The starting design was a nanobody modelled against a helix-turn-helix domain-containing protein from Actinomycetes. Every structure and outcome here came from computation, and no affinity was measured.

Target sequence: MAPADTPGDRAASVSNATSASQFLTVAEVASLMRVSKMTVYRLVHNGELPAVRVGRSFRVHAKAVHDYLETSYFDAG

Starting nanobody: QLQLVESGGGLVQAGGSMRLSCAASRNIDFLNMGWHRQAPGKQRELVAKILLNFIYYADSVKGRFTISRDNTKNTVYLQMNSLKVEDTAVYYCAAASLAYKATYWGQGTQVTVSS

Folding the sequences together gives this model.
Amino acid sequence: MAPADTPGDRAASVSNATSASQFLTVAEVASLMRVSKMTVYRLVHNGELPAVRVGRSFRVHAKAVHDYLETSYFDAG
Amino acid sequence: QLQLVESGGGLVQAGGSMRLSCAASRNIDFLNMGWHRQAPGKQRELVAKILLNFIYYADSVKGRFTISRDNTKNTVYLQMNSLKVEDTAVYYCAAASLAYKATYWGQGTQVTVSS
Repeated sequence: MAPADTPGDRAASVSNATSASQFLTVAEVASLMRVSKMTVYRLVHNGELPAVRVGRSFRVHAKAVHDYLETSYFDAG
Repeated sequence: QLQLVESGGGLVQAGGSMRLSCAASRNIDFLNMGWHRQAPGKQRELVAKILLNFIYYADSVKGRFTISRDNTKNTVYLQMNSLKVEDTAVYYCAAASLAYKATYWGQGTQVTVSS
């Protein structure tokens, strides 16, 4: 449902769901953002989603996911 | 730099429909794309936004307006149905990027709804 799935609603849900963990796997991010893992990798490579490399994989701070979903409107007026 | 060009505005009778387009000069798949409007003498207000598969509508347009995106054309649309005189405004396309820490605006397209 479009109103229930606004970027702001997902950002709040991400904060609540990740209180026990600072960093998320690509799979966890994909699930939270309702996109494919490939989309998450593209977001990381494009600089829209900050991530750190841990060995051969990426980890994404829960705050970075929140900020991406919340940063939708730099200037409404 | 990202350029946005709105089109599709004009004069329409109340109850009618209109489709706005916003063509971007480069890929917009991961940007927060939105439509804002500014009526005479009023502050600019958010109408609709789309980020990935998440969509938001202002309460005043829910059920009447639909935002959509065509990734192959780098274009965002606003389908406006059941138009009211109070929908009269200049409509602006906007794109927000966290990577560039910037918001990009089009020049706007006038929508006029006559009774």

Numbering runs sequentially along each chain, without an antibody scheme. All three binding loops (CDRs) met the target. In CDR1, Phe30 lay against the target helix bearing Arg42 and Leu43. In CDR2, Leu51, Leu52 and Phe54 covered a largely hydrophobic patch that included target Met33, Val35, Tyr68 and Leu69. In CDR3, Ser97 and the backbone of Leu98 and Ala99 hydrogen-bonded to target Glu48, while Ala96 and Thr103 rested on target Phe74.

Each mutant was made from, and compared with, the best nanobody so far, called the parent sequence.

## Mutant 1: Leu52Glu/Phe54Arg

Two hydrophobic CDR2 residues became charged. Leu52 had touched target Val35, Leu43 and Tyr68, and Phe54 had touched target Arg10, Met33, Arg34 and Leu69. The mutant ranked lower and was discarded. It could not be placed reliably on the target, perhaps because burying charges against nonpolar side chains costs them their hydration.

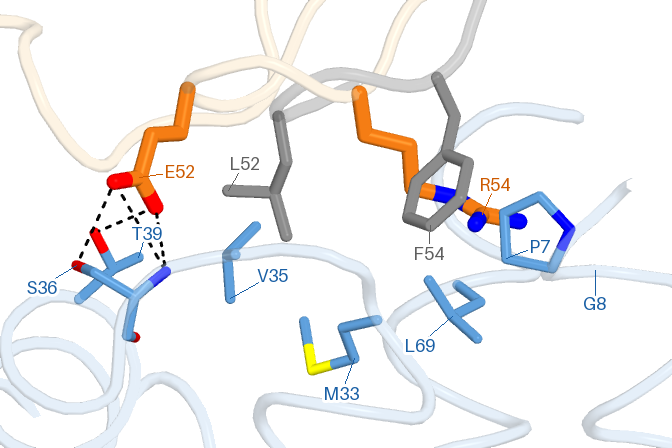
Leu52Glu/Phe54Arg near target Met33, Val35 and Leu69, with old side chains gray, new ones orange and target residues blue. The close-ups each come from a single predicted structure, whose polar contacts are dashed; the text goes by what most predictions agree on, which may be fewer bonds.

## Mutant 2: Tyr57Phe/Ser97Thr

Tyr57 in CDR2 had no consistent target contact, while Ser97 in CDR3 hydrogen-bonded to target Glu48. The ranking hardly moved, and the parent sequence stayed. Phe57 remained uninvolved and Thr97 kept the bond, presumably because threonine also offers a hydroxyl close to the backbone.

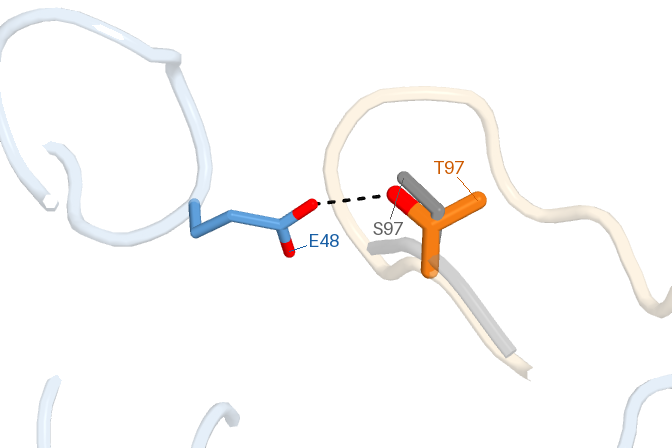
Ser97Thr beside target Glu48.

## Mutant 3: Lys49His/Ser97Asn

Lys49 in CDR2 grazed target Pro7, Ser72 and Tyr73, and Ser97 supplied its hydroxyl to target Glu48. With histidine and asparagine there, the modelled interface deteriorated sharply, and both were dropped. No dependable pose emerged. The longer amide may have fitted the target carboxylate poorly, but either mutation could have been responsible.

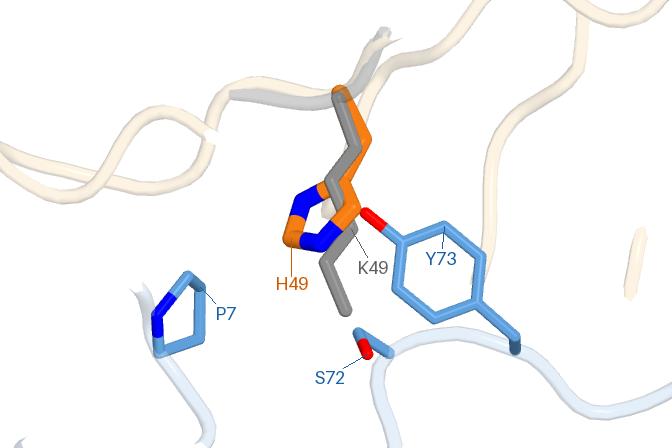
Lys49His overlaid on the parent pose, near target Pro7, Ser72 and Tyr73.

## Mutant 4: Asn53Ile/Ala99Arg

Asn53 in CDR2 lightly touched target Arg34 and Val35. Ala99 in CDR3 lay against target Gly47 and Glu48, bonding to the latter through its backbone. The pair was expected to reduce affinity and was not kept. Its placement was uncertain: arginine may have crowded the target loop, or isoleucine may have removed a useful polar group.

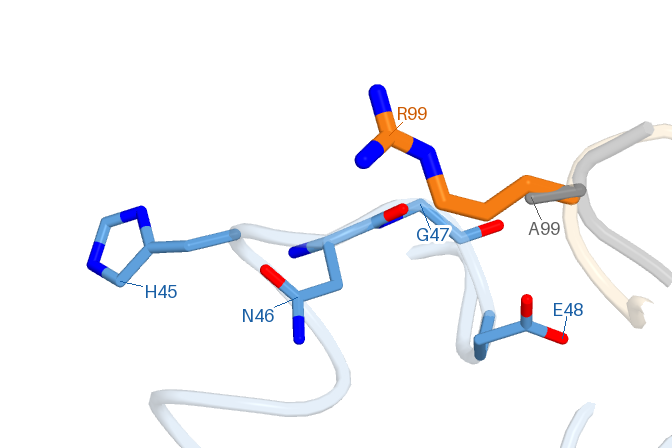
Ala99Arg overlaid on the parent pose, near target Asn46, Gly47 and Glu48.

## Mutant 5: Phe30Trp/Ala96Thr

Both side chains grew. Phe30 in CDR1 had contacted target Arg42, Leu43 and Asn46, and Ala96 in CDR3 had contacted target Phe74. This mutant ranked far lower, leaving the parent sequence in place. Crowding at either site was plausible, but there was no trustworthy pose to confirm it.

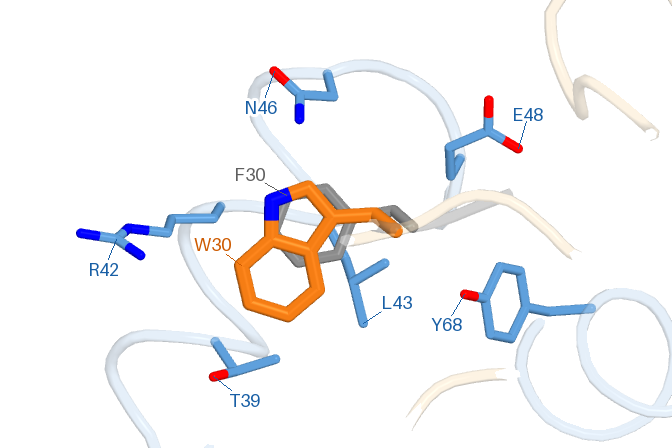
Phe30Trp overlaid on the parent pose, near target Arg42, Leu43, Asn46 and Tyr68.

## Mutant 6: Leu51Phe

An aromatic ring replaced the CDR2 leucine that sat against target Tyr68 and Leu69. The modelled interface deteriorated, so leucine stayed. The nanobody no longer had a well-defined placement, suggesting that this spot had too little room for a large, rigid ring.

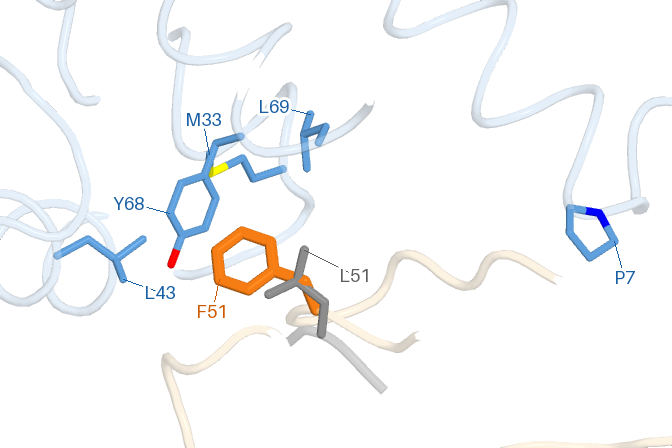
Leu51Phe among target Pro7, Met33, Tyr68 and Leu69.

## Mutant 7: Leu98Gly

This mutation removed the side chain of Leu98 in CDR3, whose backbone bonded to target Glu48. Predicted affinity was essentially unchanged, and glycine was not adopted. Gly98 only brushed target Glu48 and Thr71. Gains elsewhere may have compensated: binder Asp29 formed a salt bridge with target Arg42, binder Leu52 reached target Met33, and the backbones of binder Ile55 and target Asp5 bonded.

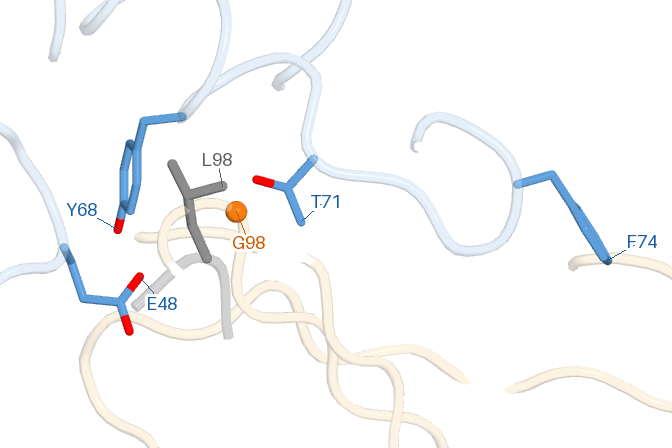
Leu98Gly near target Glu48, Tyr68, Thr71 and Phe74.

## Mutant 8: Tyr56His/Ala102Phe

Tyr56 in CDR2 made no persistent contact, and Ala102 in CDR3 just reached target Phe74. The mutant ranked level with the parent sequence, which was retained. Neither new side chain engaged the target steadily, probably explaining the tolerance, although binder Leu98 lost its backbone bond to target Glu48.

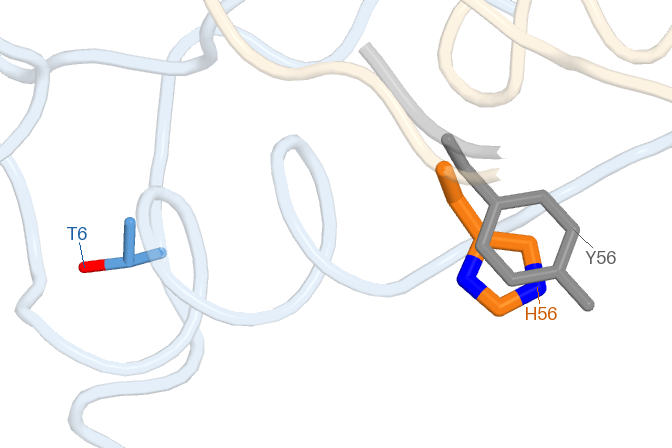
Tyr56His near target Thr6.

## Mutant 9: Phe30Tyr/Lys49Ile

Phe30, against target Arg42, Leu43 and Asn46, gained a hydroxyl. Lys49, loosely beside target Pro7, Ser72 and Tyr73, lost its charge. Together the mutations were expected to reduce affinity greatly and were rejected. No reliable pose remained. A larger ring at position 30 and the loss of Lys49 had each appeared in an earlier poor mutant, but neither was tested alone.

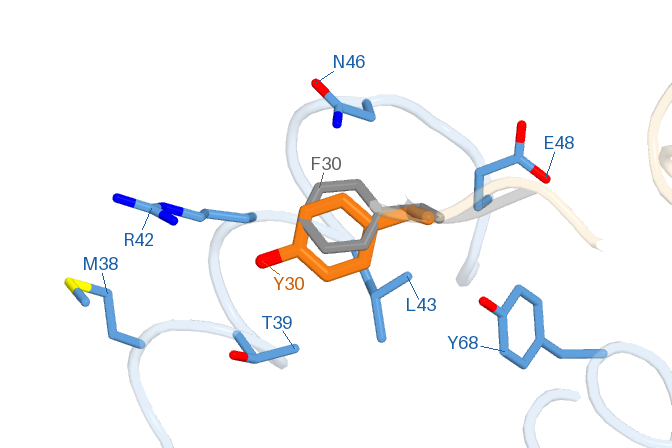
Phe30Tyr overlaid on the parent pose, near target Thr39, Arg42, Leu43 and Asn46.

## Mutant 10: Asp29Glu/Asn32Pro

In CDR1, Asp29 had no regular target partner, and Asn32 skimmed target Tyr73. The modelled interface improved, and this mutant became the parent sequence. Glu29 lightly touched target Arg42, while Pro32 settled against target Thr71 and Phe74. The longer acid may have reached toward the positive charge, and proline may have stiffened the loop while adding nonpolar contact. Their contributions were not separated here.

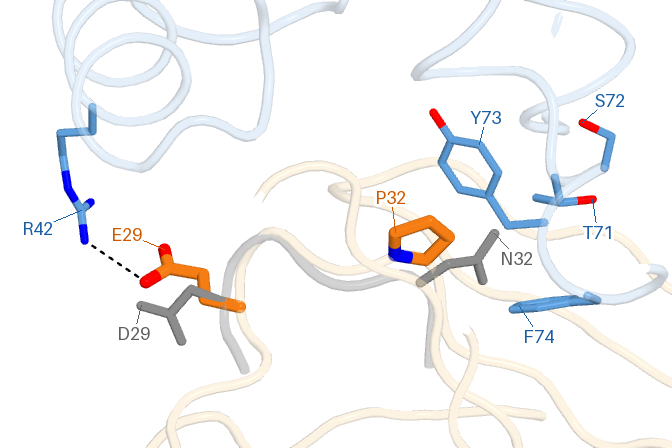
Asp29Glu/Asn32Pro with target Arg42, Thr71, Tyr73 and Phe74.

## Mutant 11: Leu51Val

Leu51 in CDR2, now touching target Pro7, Tyr68 and Leu69, was shortened by one carbon. The mutant ranked higher, and valine was carried forward. Val51 kept the same partners. Binder Pro32 gained contact with target Tyr68 and binder Lys49 bonded to the backbone of target Glu70, though binder Phe30 left target Asn46. Taken with Leu51Phe, this suggested that a compact side chain let the neighbouring residues sit closer.

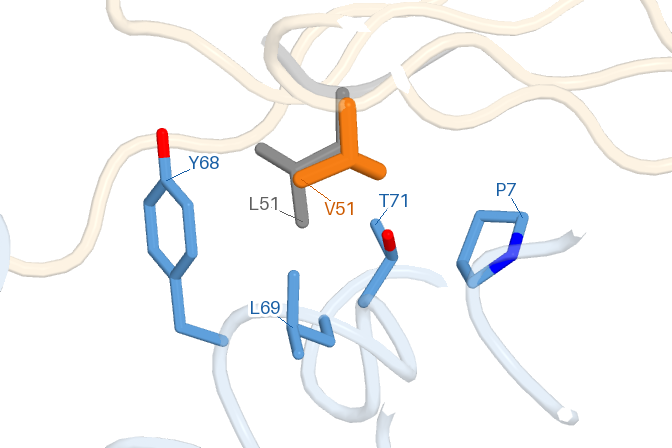
Leu51Val against target Pro7, Tyr68 and Leu69.

## Mutant 12: Phe54Glu/Leu98His

Phe54 in CDR2 spanned target Asp5 to Pro7, Arg10, Met33, Arg34 and Leu69. Leu98 in CDR3 touched target Glu48, Pro50 and Tyr73. The modelled interface deteriorated, and neither mutation was kept. Glu54 retained only a glancing contact with target Arg34, whereas His98 preserved the backbone bond to target Glu48 and met target Tyr68 and Phe74. Losing the phenyl ring seemed the likelier cause, although the pairing left that unproven.

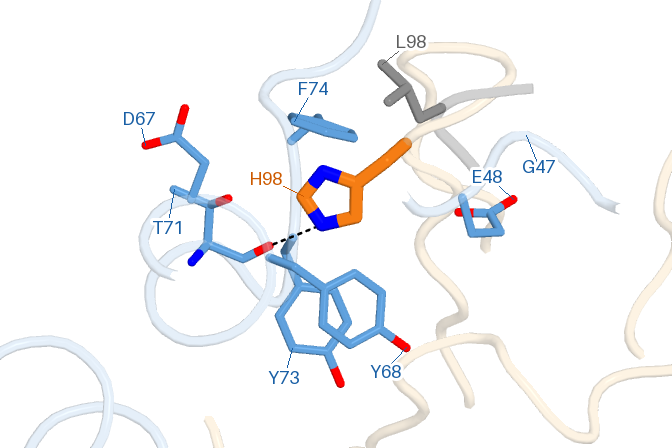
Leu98His near target Glu48, Tyr68, Tyr73 and Phe74.

## Mutant 13: Pro32Asn

Pro32 in CDR1, resting on target Tyr68 and Thr71, reverted to asparagine. Little changed in the ranking, so proline stayed. Asn32 touched target Thr71 and hydrogen-bonded to its backbone, and binder Glu29 formed a salt bridge with target Arg42. These polar contacts may have offset packing lost elsewhere. Proline therefore appeared dispensable, at least with Glu29 and Val51 in the binder.

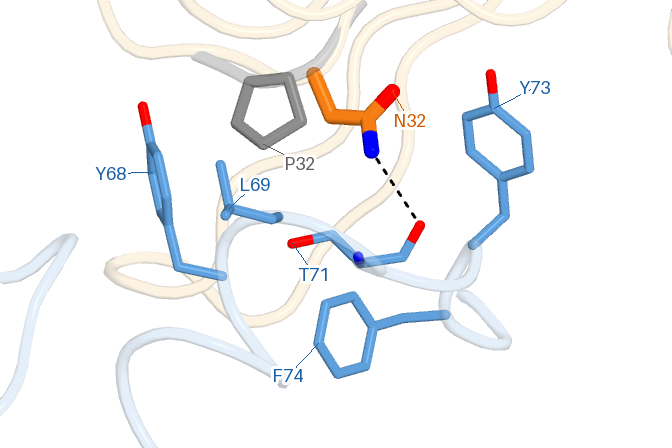
Pro32Asn near target Tyr68, Thr71 and Phe74.

## Mutant 14: Ala95Val

Ala95 in CDR3, in faint contact with target Phe74, received a branched side chain. This was expected to reduce affinity, and alanine was retained. Val95 merely grazed target Tyr73, while the backbone bond of binder Ala99 switched from target Gly47 to Glu48. The extra bulk may have shifted the loop without adding useful packing.

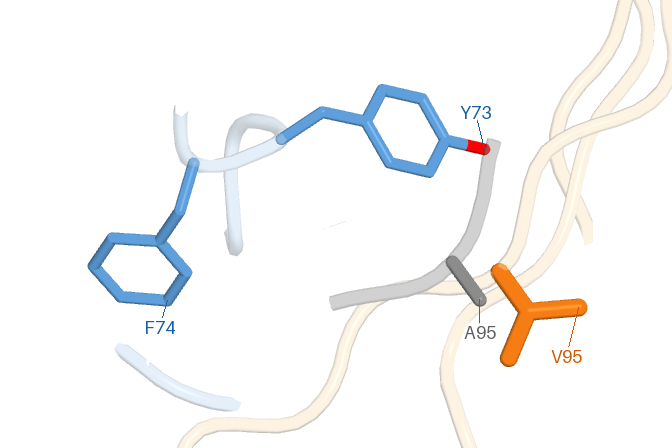
Ala95Val beside target Tyr73 and Phe74.

## Mutant 15: Ser97His

An imidazole ring replaced the CDR3 hydroxyl that bonded to target Glu48. The mutant ranked far below the parent sequence and was set aside. His97 scarcely reached that glutamate, and binder Leu98 lost its backbone bond to it. Binder Pro32 also parted from target Tyr68, and binder Lys49 lost its bond to target Glu70. Since threonine had been tolerated, a small hydroxyl-bearing residue probably anchored this loop.

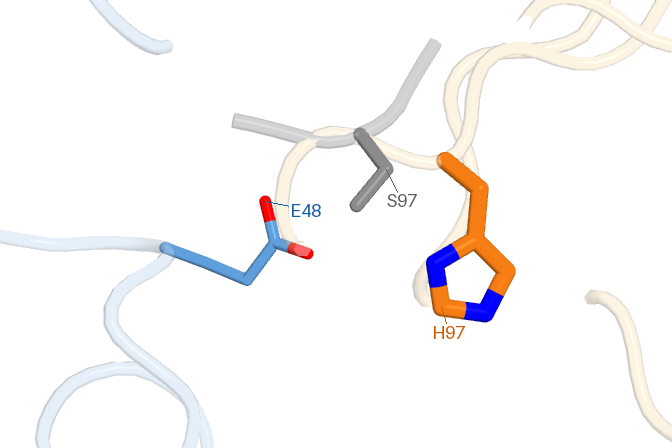
Ser97His beside target Glu48.

## Mutant 16: Phe30Leu

Phe30 in CDR1 lay on target Thr39, Arg42 and Leu43, with its backbone bonded to target Tyr68. Leucine was expected to enhance affinity and entered the parent sequence. Leu30 gave up target Thr39 but kept the other contacts. Binder Glu29 gained a salt bridge with target Arg42, and binder Asn53 bonded to the backbone of target Arg34. A smaller hydrophobic group may have covered the helix while leaving room for the charges to pair.

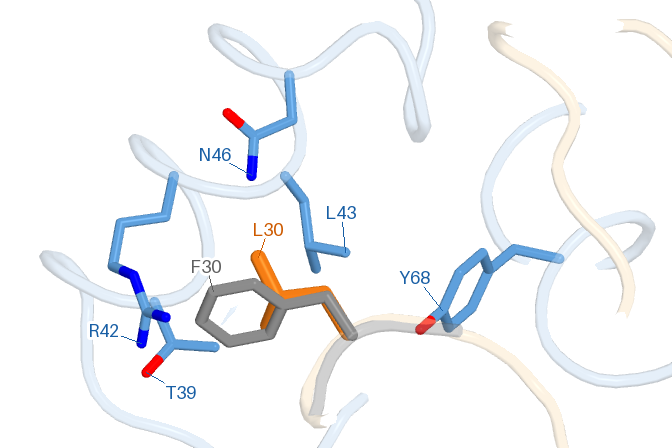
Phe30Leu near target Thr39, Arg42, Leu43 and Tyr68.

## Mutant 17: Leu31Val

Leu31 in CDR1 leaned on target Glu48. With valine there, the modelled interface deteriorated, so the mutation was dropped. Val31 made only marginal contact with target Tyr68, and the packing of binder Leu98 moved from target Glu48 and Pro50 to Tyr68. Leucine's reach apparently helped organize both loops around the glutamate.

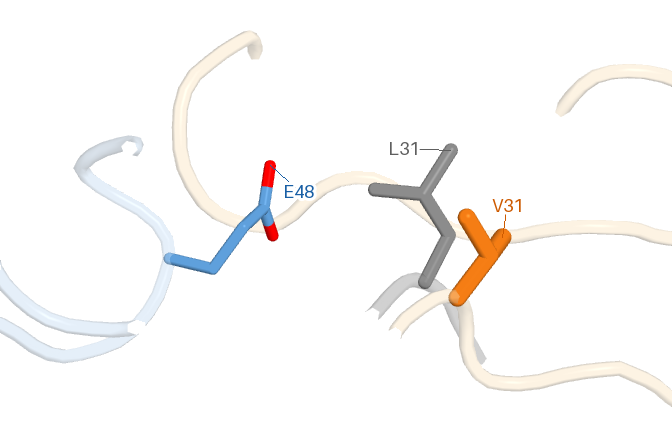
Leu31Val near target Glu48.

## Mutant 18: Ala95Leu

Ala95 in CDR3, still at the edge of target Phe74, became leucine. The mutant ranked lower and was not taken up. Leu95 found no stable target partner, so the contacts offered little explanation. As with valine, added bulk may have disturbed the loop's shape.

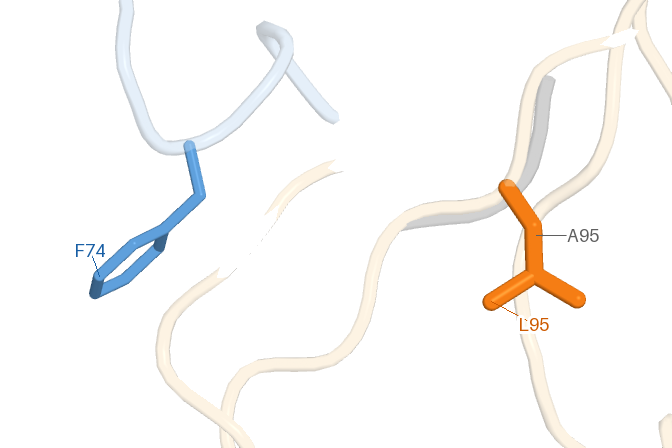
Ala95Leu near target Phe74.

## What this target wants from a binder

The best design was mutant 16, carrying Asp29Glu/Phe30Leu/Asn32Pro/Leu51Val. It ranked far higher than the starting design, although its interface was predicted with only moderate confidence.

Final nanobody: QLQLVESGGGLVQAGGSMRLSCAASRNIELLPMGWHRQAPGKQRELVAKIVLNFIYYADSVKGRFTISRDNTKNTVYLQMNSLKVEDTAVYYCAAASLAYKATYWGQGTQVTVSS

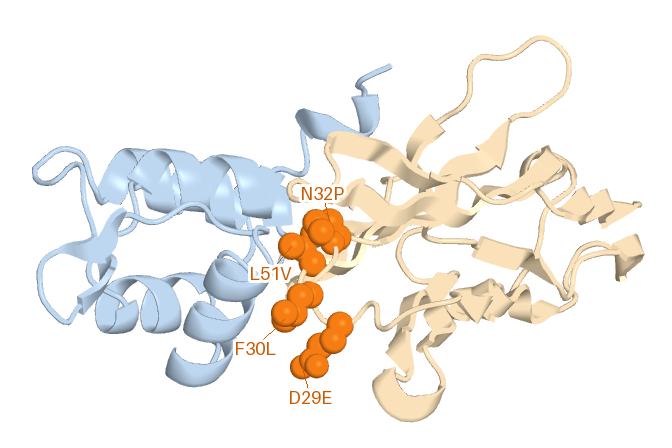
The final complex, with the target pale blue, the nanobody pale orange and the side chains that differ from the start as orange spheres.

The predictions favored a hydrophobic core of well-matched sizes. Binder Leu30 suited target Arg42 and Leu43, and compact Val51 suited target Pro7, Tyr68 and Leu69. Binder Leu52 and aromatic Phe54 covered the patch around target Met33. Smaller was not always preferred, since position 31 favored leucine over valine beside target Glu48.

Among the polar contacts, the predictions favored a small hydroxyl, serine or threonine, at binder position 97 to meet target Glu48. The best model also paired binder Glu29 with target Arg42 and bonded binder Lys49 and Asn53 to the target backbone, though none of these binder positions was mutated alone. Binder positions 32, 56, 57, 98 and 102 tolerated some change.

The clearest things to avoid in the modelled binder were histidine at 97, phenylalanine at 51 and larger aliphatic residues in place of Ala95. Charges at 52 and 54, larger rings at 30 and arginine at 99 also looked unfavorable, on the weaker evidence of paired mutations.